Editing a minibinder against a DUF4252 domain-containing protein

Target, a DUF4252 domain-containing protein from Bacteroidota: MIRKLLISLTLLFVISSATIAQESLTLTLATFNKWSKVVSNTGFPLTESFNDGKVEYRAKFMLSMEKAFIVRVTPLSSFESLISTLHNFERYLWNGYNVVYGNVNNTTFLIIEVPENKLIFSIKVEEKMKKLDLEELAENVKFRQLKPVAAPVKK

Starting binder, 86 residues: DERRRRRRGSFFFRWIKRRADELIRDIERLIRELEQKGKTPGVDKLERELEYYKRQARRTKDPEEIIRLQKRLFRLLMELYEILKR

Backbone model:
């Protein structure tokens, strides 16, 4: 009985929170899973993945026994909401992308606005890491390959 | 293109190399633990493979090669864990 009530309250909370961010990812789960396999086969074993409907994909990749990085993919509309929860961060232009870099409690993050793919690509690493190194990690995991299915555009 | 990649990779190379070195040390600790419990022929083979990967990691200047070596090192770690569980 208490479990059913808790499940109901959790569902209502999730629905209420989701009403603010109604935009869905256009990236398919199949494409995200294919990309995560490519990253894993490159040399960063995938240890966890998560899919919360079409509002978030998450994947955790190993760096060593005790260290990993986590990738989050969220809808493009989530950029300002994500930034609003951050304290110490730097916002700048990198290779034509709007990005946010920062550190919180021995955790380093890079948040990339990728308008061509209609998504936000985020990396979080549980260690202090320089801006240039985290940018290079994003390049090495080929974040641009997370492309939604699009109709051909004739010009 | 190779010159641009090598120049950008100098900071990242050190970072990814440090991660690989941590993984190598994790494997070495596990090998020592297995040796204290009674070395088996399977551990000797995996230790030789580790030494081969360590030499490759020292020779390369390419972070992509270090990343590929990490895949092999993770497989080696998992094989050693299977022996430990026996």
């Amino acid at each position: 009985m208490i479990r059913k009530l808790l499940i109901s309250l959790t569902l209502l909370f999730v629905i209420s929170s989701a009403t603010i961010a109604q935009e869905s990812l256009t990236l398919t789960l199949a494409t995200f899973n294919k990309w995560s396999k490519v990253v894993s086969n490159t040399g960063f074993p995938l240890t966890e993945s998560f899919n919360d409907g079409k509002v978030e994909y998450r994947a955790k990749f190993m760096l060593s026994m005790e260290k990993a990085f986590i990738v989050r993919v969220t809808p493009l509309s989530s950029f300002e909401s994500l930034i609003s929860t951050l304290h110490n961060f730097e916002r700048y232009l990198w290779n034509g992308y709007n990005v946010v870099y920062g550190n919180v409690n021995n955790t380093t993050f890079l948040i990339i606005e990728v308008p061509e793919n209609k998504l936000i690509f985020s990396i979080k690493v549980e260690e202090k890491m320089k801006k240039l190194d985290l940018e290079e990690l994003a390049e090495n995991v080929k974040f641009r390959q997370l492309k939604p299915v699009a109709a051909p555009v004739k010009k | 293109d190779e010159r641009r990649r090598r120049r950008r990779g100098s900071f990242f190379f050190r970072w990814i190399k440090r991660r690989a070195d941590e993984l190598i040390r994790d494997i070495e600790r596990l090998i020592r633990e297995l040796e204290q419990k009674g070395k088996t022929p399977g551990v000797d083979k995996l230790e030789r493979e580790l030494e081969y990967y360590k030499r490759q990691a020292r020779r390369t200047k390419d972070p992509e090669e270090i990343i590929r070596l990490q895949k092999r090192l993770f497989r080696l770690l998992m094989e050693l864990y299977e022996i430990l569980k026996r």

The target site combined hydrophobic side chains (Phe44, Leu63, Met129, Leu137) with charged ones (Lys67, Glu127, Asp133, Glu136). The binder's first helix lay against these, while its third met the target's Asn41 to Pro45 and Met62 to Met65 stretches. All structures and changes in binding described here were computed, not measured.

The first mutant carried W15F. The binder's Trp15, in the first helix, had rested against target Leu63, Glu127, Met129 and Leu137, with a hydrogen bond to Glu127. Following W15F, the binder was predicted to bind more weakly, and the edit was dropped. The mutant could not be placed reliably on the target. Phenylalanine is smaller and lacks the indole NH, and either loss may have mattered in this sequence.

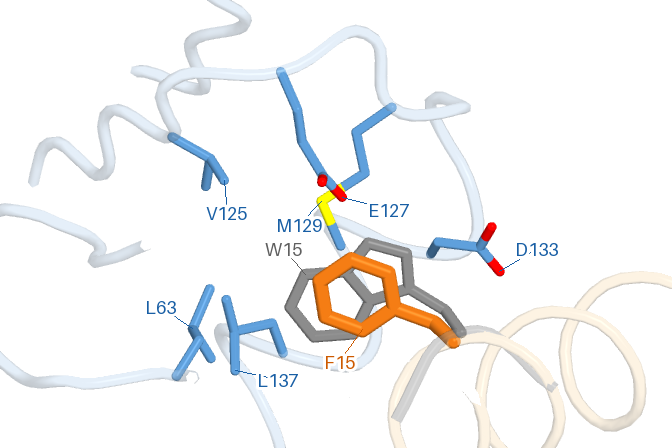
W15F is overlaid on the earlier pose, with the old side chain gray, the new one orange and target residues, including Leu63, Glu127 and Met129, blue. Each close-up shows one of several predicted models, with close polar atoms joined by dashes; the text goes by what most predictions agree on, which may be fewer bonds.

The next mutant combined E22Q, E64R and F74H. Binder Glu22 had touched target Lys67, binder Glu64 had grazed target Asn140, and binder Phe74, in the third helix, had covered target Pro45, Met62, Leu63 and Ser64. In this variant, the predicted interaction was greatly weakened, so the starting design stayed. No dependable pose emerged. A polar histidine on a largely hydrophobic patch is a plausible cause, though the edits were not separated.

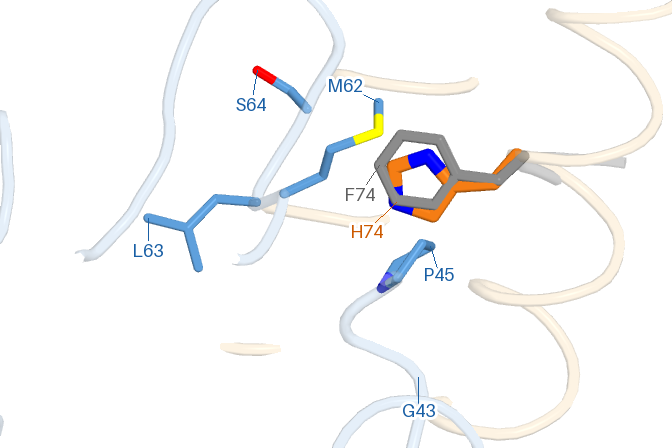
F74H is shown with target Pro45, Met62, Leu63 and Ser64.

F11M, R19E and L23A all changed the first helix. Binder Phe11 and Leu23 had only brushed target Asp133 and Ser64, respectively. Binder Arg19 had touched target Leu63 and the like-charged Lys67, and formed a salt bridge with Glu127. For this variant, the modelled interface bound far worse, and the edits were discarded. Its placement was uncertain, but reversing the charge opposite target Glu127 may have turned attraction into repulsion.

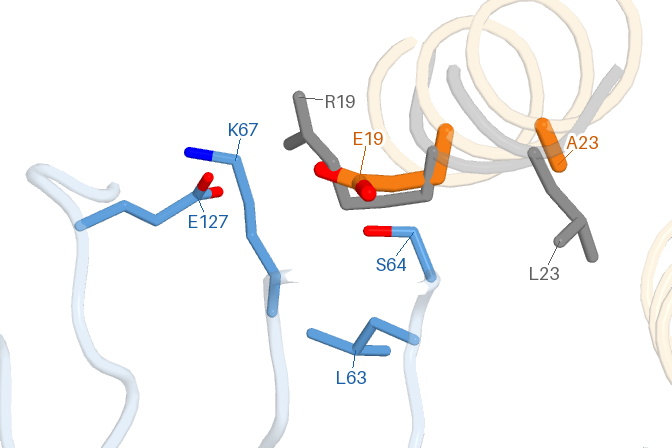
R19E and L23A are overlaid on the earlier pose beside target Leu63, Ser64, Lys67 and Glu127.

I16R replaced a first-helix isoleucine that had leaned on target Phe44. With I16R swapped in, the design ended up a stronger predicted binder and became the running best. The arginine kept that contact and added a hydrogen bond to the backbone of target Thr42, while binder Gln70 and Lys71 settled against target Gly43. Arginine probably suited the spot because its hydrocarbon stem can lie on a ring while its tip reaches a carbonyl.

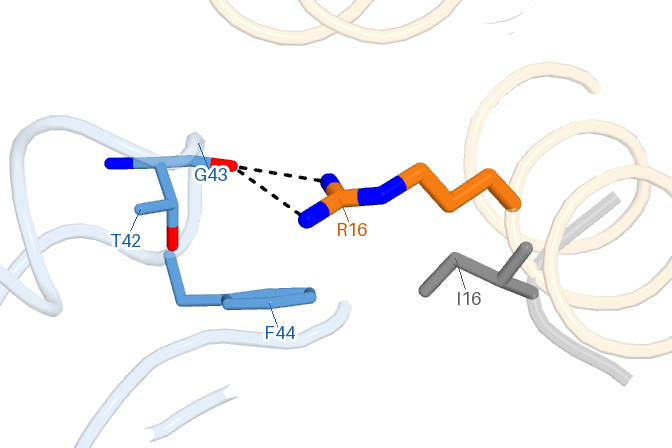
I16R is shown with target Thr42, Gly43 and Phe44.

Q70R altered the third helix, where Gln70 had touched target Gly43 and hydrogen-bonded to its backbone. This variant showed a large loss in computed affinity and was not kept. There was no trustworthy pose to inspect, but a longer, charged side chain may not have fitted so near the target's backbone.

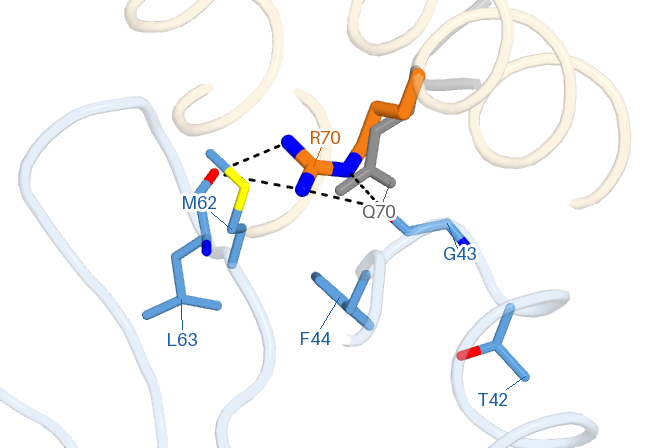
Q70R is shown with target Thr42, Gly43 and Phe44.

E22M removed a first-helix glutamate that had formed a salt bridge with target Lys67 while lying near the like-charged Glu127. Set against the running best, this variant was a weaker predicted binder and was dropped. The methionine found no lasting partner, although binder Met78 gained contact with target Met62. Losing the salt bridge probably outweighed any relief from repulsion.

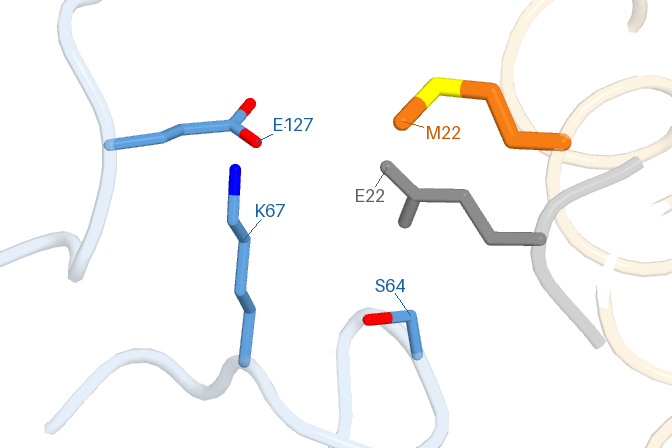
E22M is shown with target Ser64, Lys67 and Glu127.

L23V, K71P and F74L came together. Binder Leu23 had skimmed target Leu63 and Ser64. Binder Lys71 had lain along target Asn41 to Gly43, hydrogen-bonding to the Asn41 backbone, and binder Phe74 had covered target Pro45, Met62 and Leu63. Following these edits, the binder was expected to bind much more weakly, and none was kept. The complex could not be modelled with confidence. Proline may have disrupted the third helix, and leucine may have covered less than the ring it replaced.

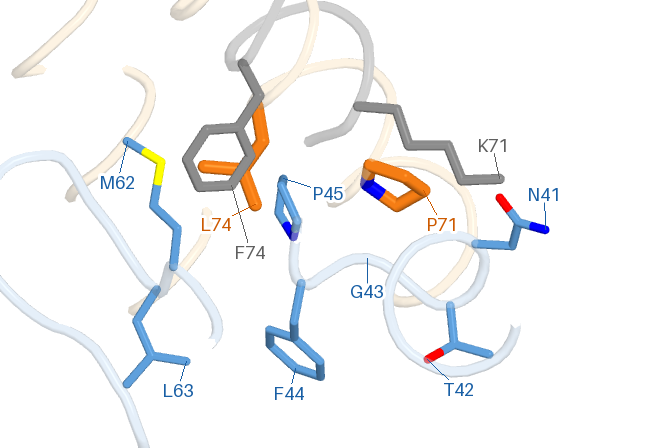
F74L and K71P are shown with target Asn41, Pro45, Met62 and Leu63.

F11Y added a hydroxyl to binder Phe11, which in the running best had rested on target Asp133. In this variant, the predicted interaction was strengthened, and it became the running best. The tyrosine made only glancing contact with that aspartate, so the contacts did not explain the gain.

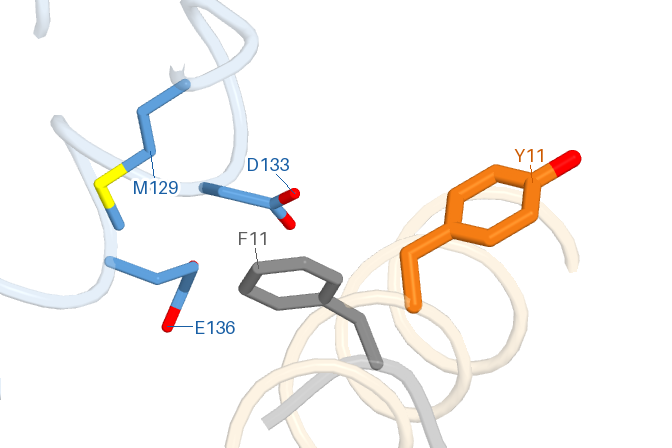
F11Y is shown with target Met129, Asp133 and Glu136.

The next mutant combined the reversal Y11F with F12M and W15F. Binder Tyr11 had grazed target Asp133, and binder Phe12 had touched target Asp133, Glu136, Leu137 and Asn140. Binder Trp15 had sat against target Phe44, Leu63, Met129 and Leu137, hydrogen-bonded to Glu127. For this variant, the modelled interface bound far better, and all three edits entered the running best.

Binder Phe11 now lay against target Met129, Asp133 and Glu136, and binder Met12 against target Leu137 and Asn140. Binder Phe15 kept the tryptophan's hydrophobic partners without its hydrogen bond. W15F alone had hurt the starting design, so its effect may depend on its neighbours, which now also included Arg16. Perhaps a flexible methionine and a smaller ring let this stretch of helix fit more closely, but no single edit can be credited.

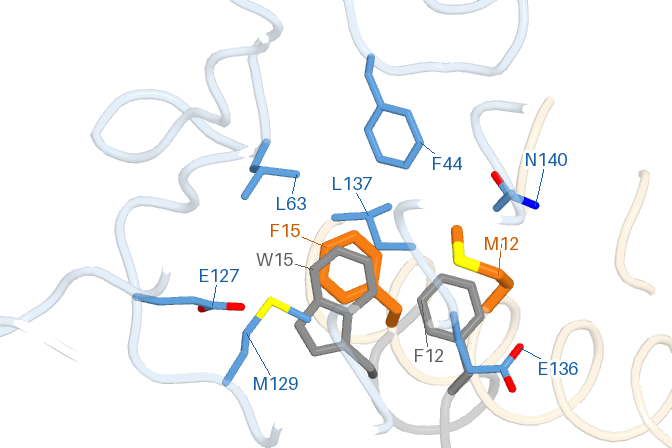
W15F and F12M are shown with target Phe44, Leu63, Met129, Leu137 and Asn140.

R19Y replaced the binder arginine that had touched target Leu63 and paired with Glu127, close to the positive Lys67. Set against the running best, this variant was a roughly equivalent predicted binder, so the arginine stayed. The tyrosine contacted target Leu63, Ser64, Lys67 and Glu127, hydrogen-bonding to the last. Elsewhere, binder Arg16 gained a hydrogen bond to target Asn140, and binder Gln70 lost its bond to target Gly43. Broader packing and the new bonds apparently offset the losses.

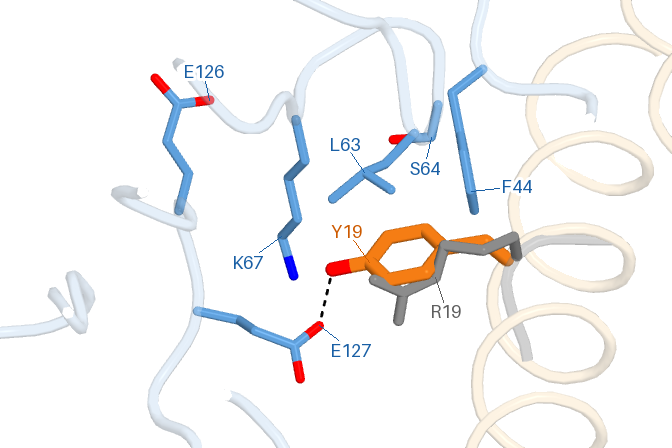
R19Y is shown with target Leu63, Ser64, Lys67 and Glu127.

F15L, R19V and E22F ran along one face of the first helix. Binder Phe15 had contacted target Phe44, Leu63, Met129 and Leu137, while binder Arg19 and Glu22 had paired with target Glu127 and Lys67, respectively. This variant showed a large loss in computed affinity and was set aside. The new leucine reached only target Phe44 and Leu63, the valine only Leu63, and the phenylalanine Ser64. Reduced hydrophobic coverage and the loss of both salt bridges probably contributed.

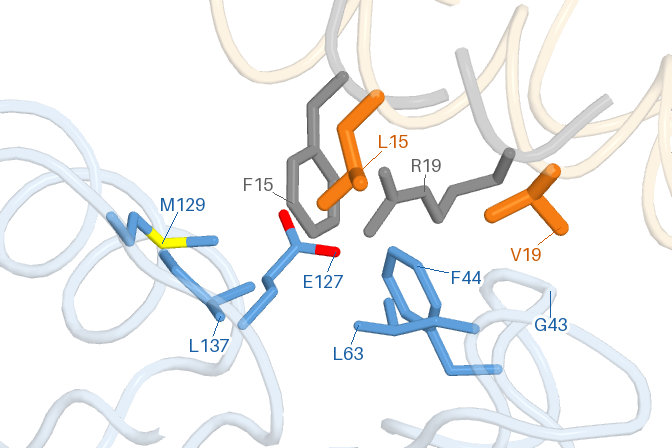
F15L and R19V are shown with target Phe44, Leu63, Glu127, Met129 and Leu137.

Another first-helix mutant carried R7Q, R8F and F15V. Binder Arg8 had rested on target Glu136, which binder Arg7 scarcely reached, and binder Phe15 had spanned the hydrophobic patch. With these swapped in, the design ended up a much weaker predicted binder, and the running best stood. No reliable pose was found. Valine is short and favors helices poorly, making it a likely culprit, though removing two arginines near an acidic surface could also have mattered.

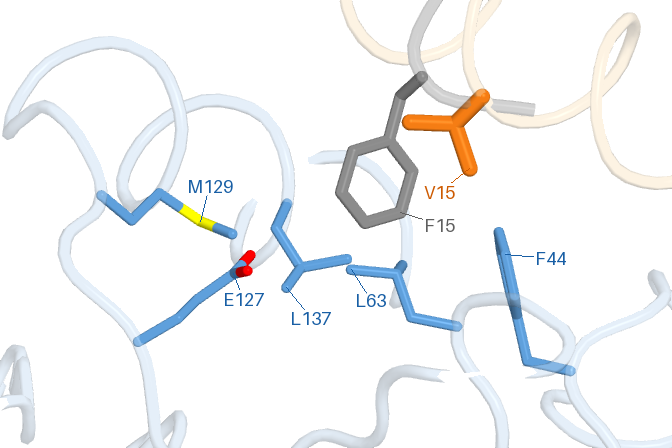
F15V is shown with target Phe44, Leu63, Met129 and Leu137.

D26I changed a first-helix aspartate that had touched target Met65 and hydrogen-bonded to its backbone. Following D26I, the binder was predicted to bind far more weakly, and the aspartate was retained. The isoleucine only skimmed target Ser64 and Met65, while binder Leu30 lost target Met65 and binder Phe15 lost target Leu137. The hydrogen bond, which isoleucine's side chain cannot make, probably held this target loop against the helix.

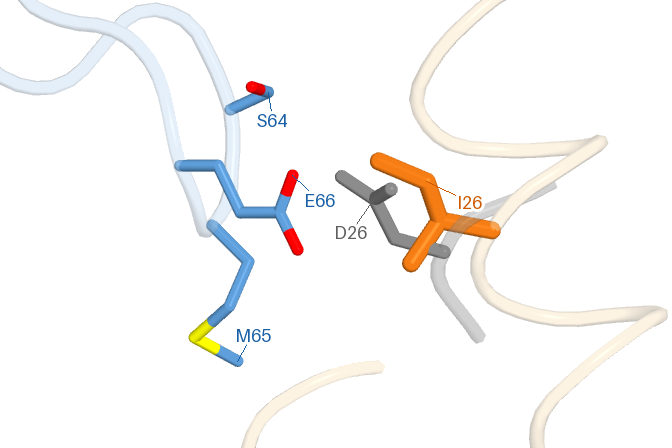
D26I is shown with target Ser64, Met65 and Glu66.

F11N replaced the binder ring that had lain across target Met129, Asp133 and Glu136. In this variant, the computed interaction was greatly weakened, and the edit was dropped. The asparagine touched and hydrogen-bonded to target Glu136 but lost the other partners. A small polar group seemingly could not replace the ring's broad surface.

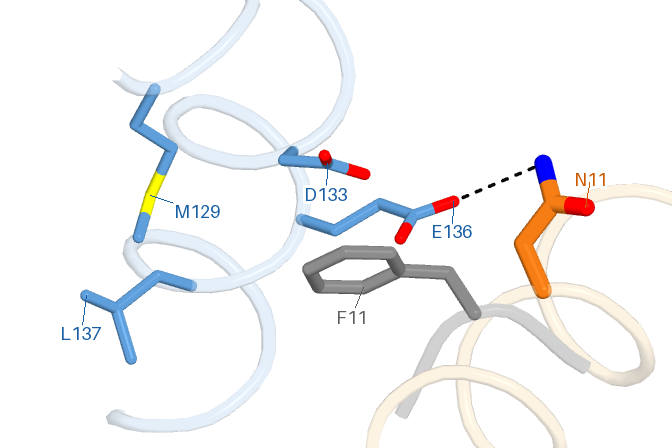
F11N is shown with target Met129, Asp133 and Glu136.

R8K exchanged the binder arginine resting on target Glu136 for another positive residue. For this variant, the modelled interface bound about the same, and the arginine stayed. The lysine kept the contact and hydrogen-bonded to that glutamate through its own backbone, suggesting that either long, positive side chain could serve.

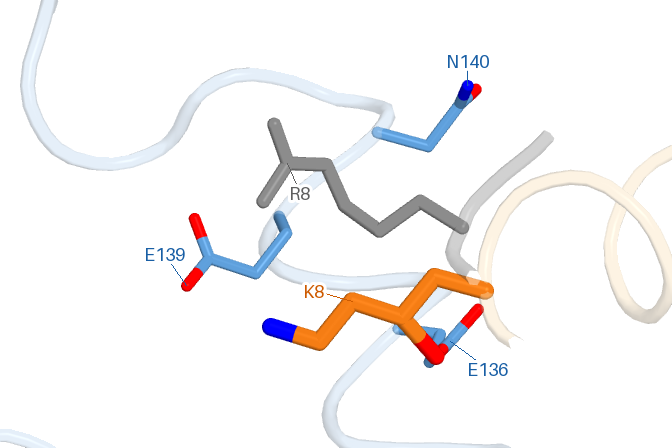
R8K is shown with target Glu136, Glu139 and Asn140.

The best design overall came from the Y11F, F12M and W15F mutant. It differed from the start by F12M, W15F and I16R, had a confidently modelled interface and was predicted to bind far better.

Its sequence: DERRRRRRGSFMFRFRKRRADELIRDIERLIRELEQKGKTPGVDKLERELEYYKRQARRTKDPEEIIRLQKRLFRLLMELYEILKR

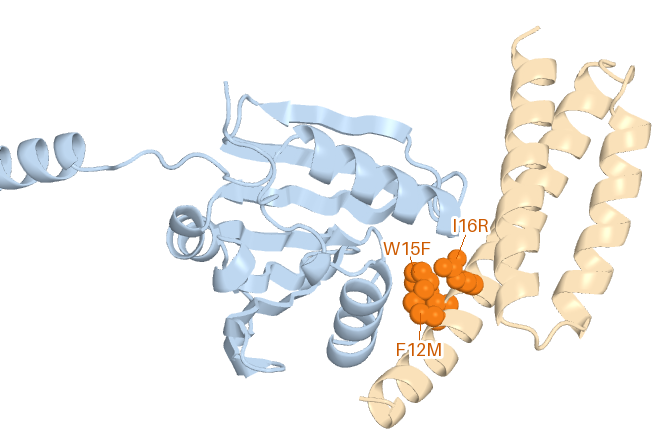
The final complex is shown with the target pale blue, the binder pale orange and side chains that differ from the start as orange spheres.

The predictions favor a hydrophobic cluster on the binder's first helix: an aromatic ring at 11, with Met12 and Phe15 taken together, covering target Phe44, Leu63, Met129 and Leu137. Around it, they favor binder Arg16 and Asp26 bonding to the target backbone at Thr42 and Met65, and binder Glu22 pairing with target Lys67. Binder position 19 accepts arginine or tyrosine opposite target Glu127, and position 8 accepts arginine or lysine. On the third helix, they favor keeping Gln70 and, on evidence from combined edits only, Lys71 and Phe74.

They disfavor a small polar residue at binder position 11, hydrophobic replacements at 22 or 26, and arginine at 70. Less certainly, since these came with other edits, they also disfavor aliphatic residues at 15, an acid or valine at 19, and proline at 71.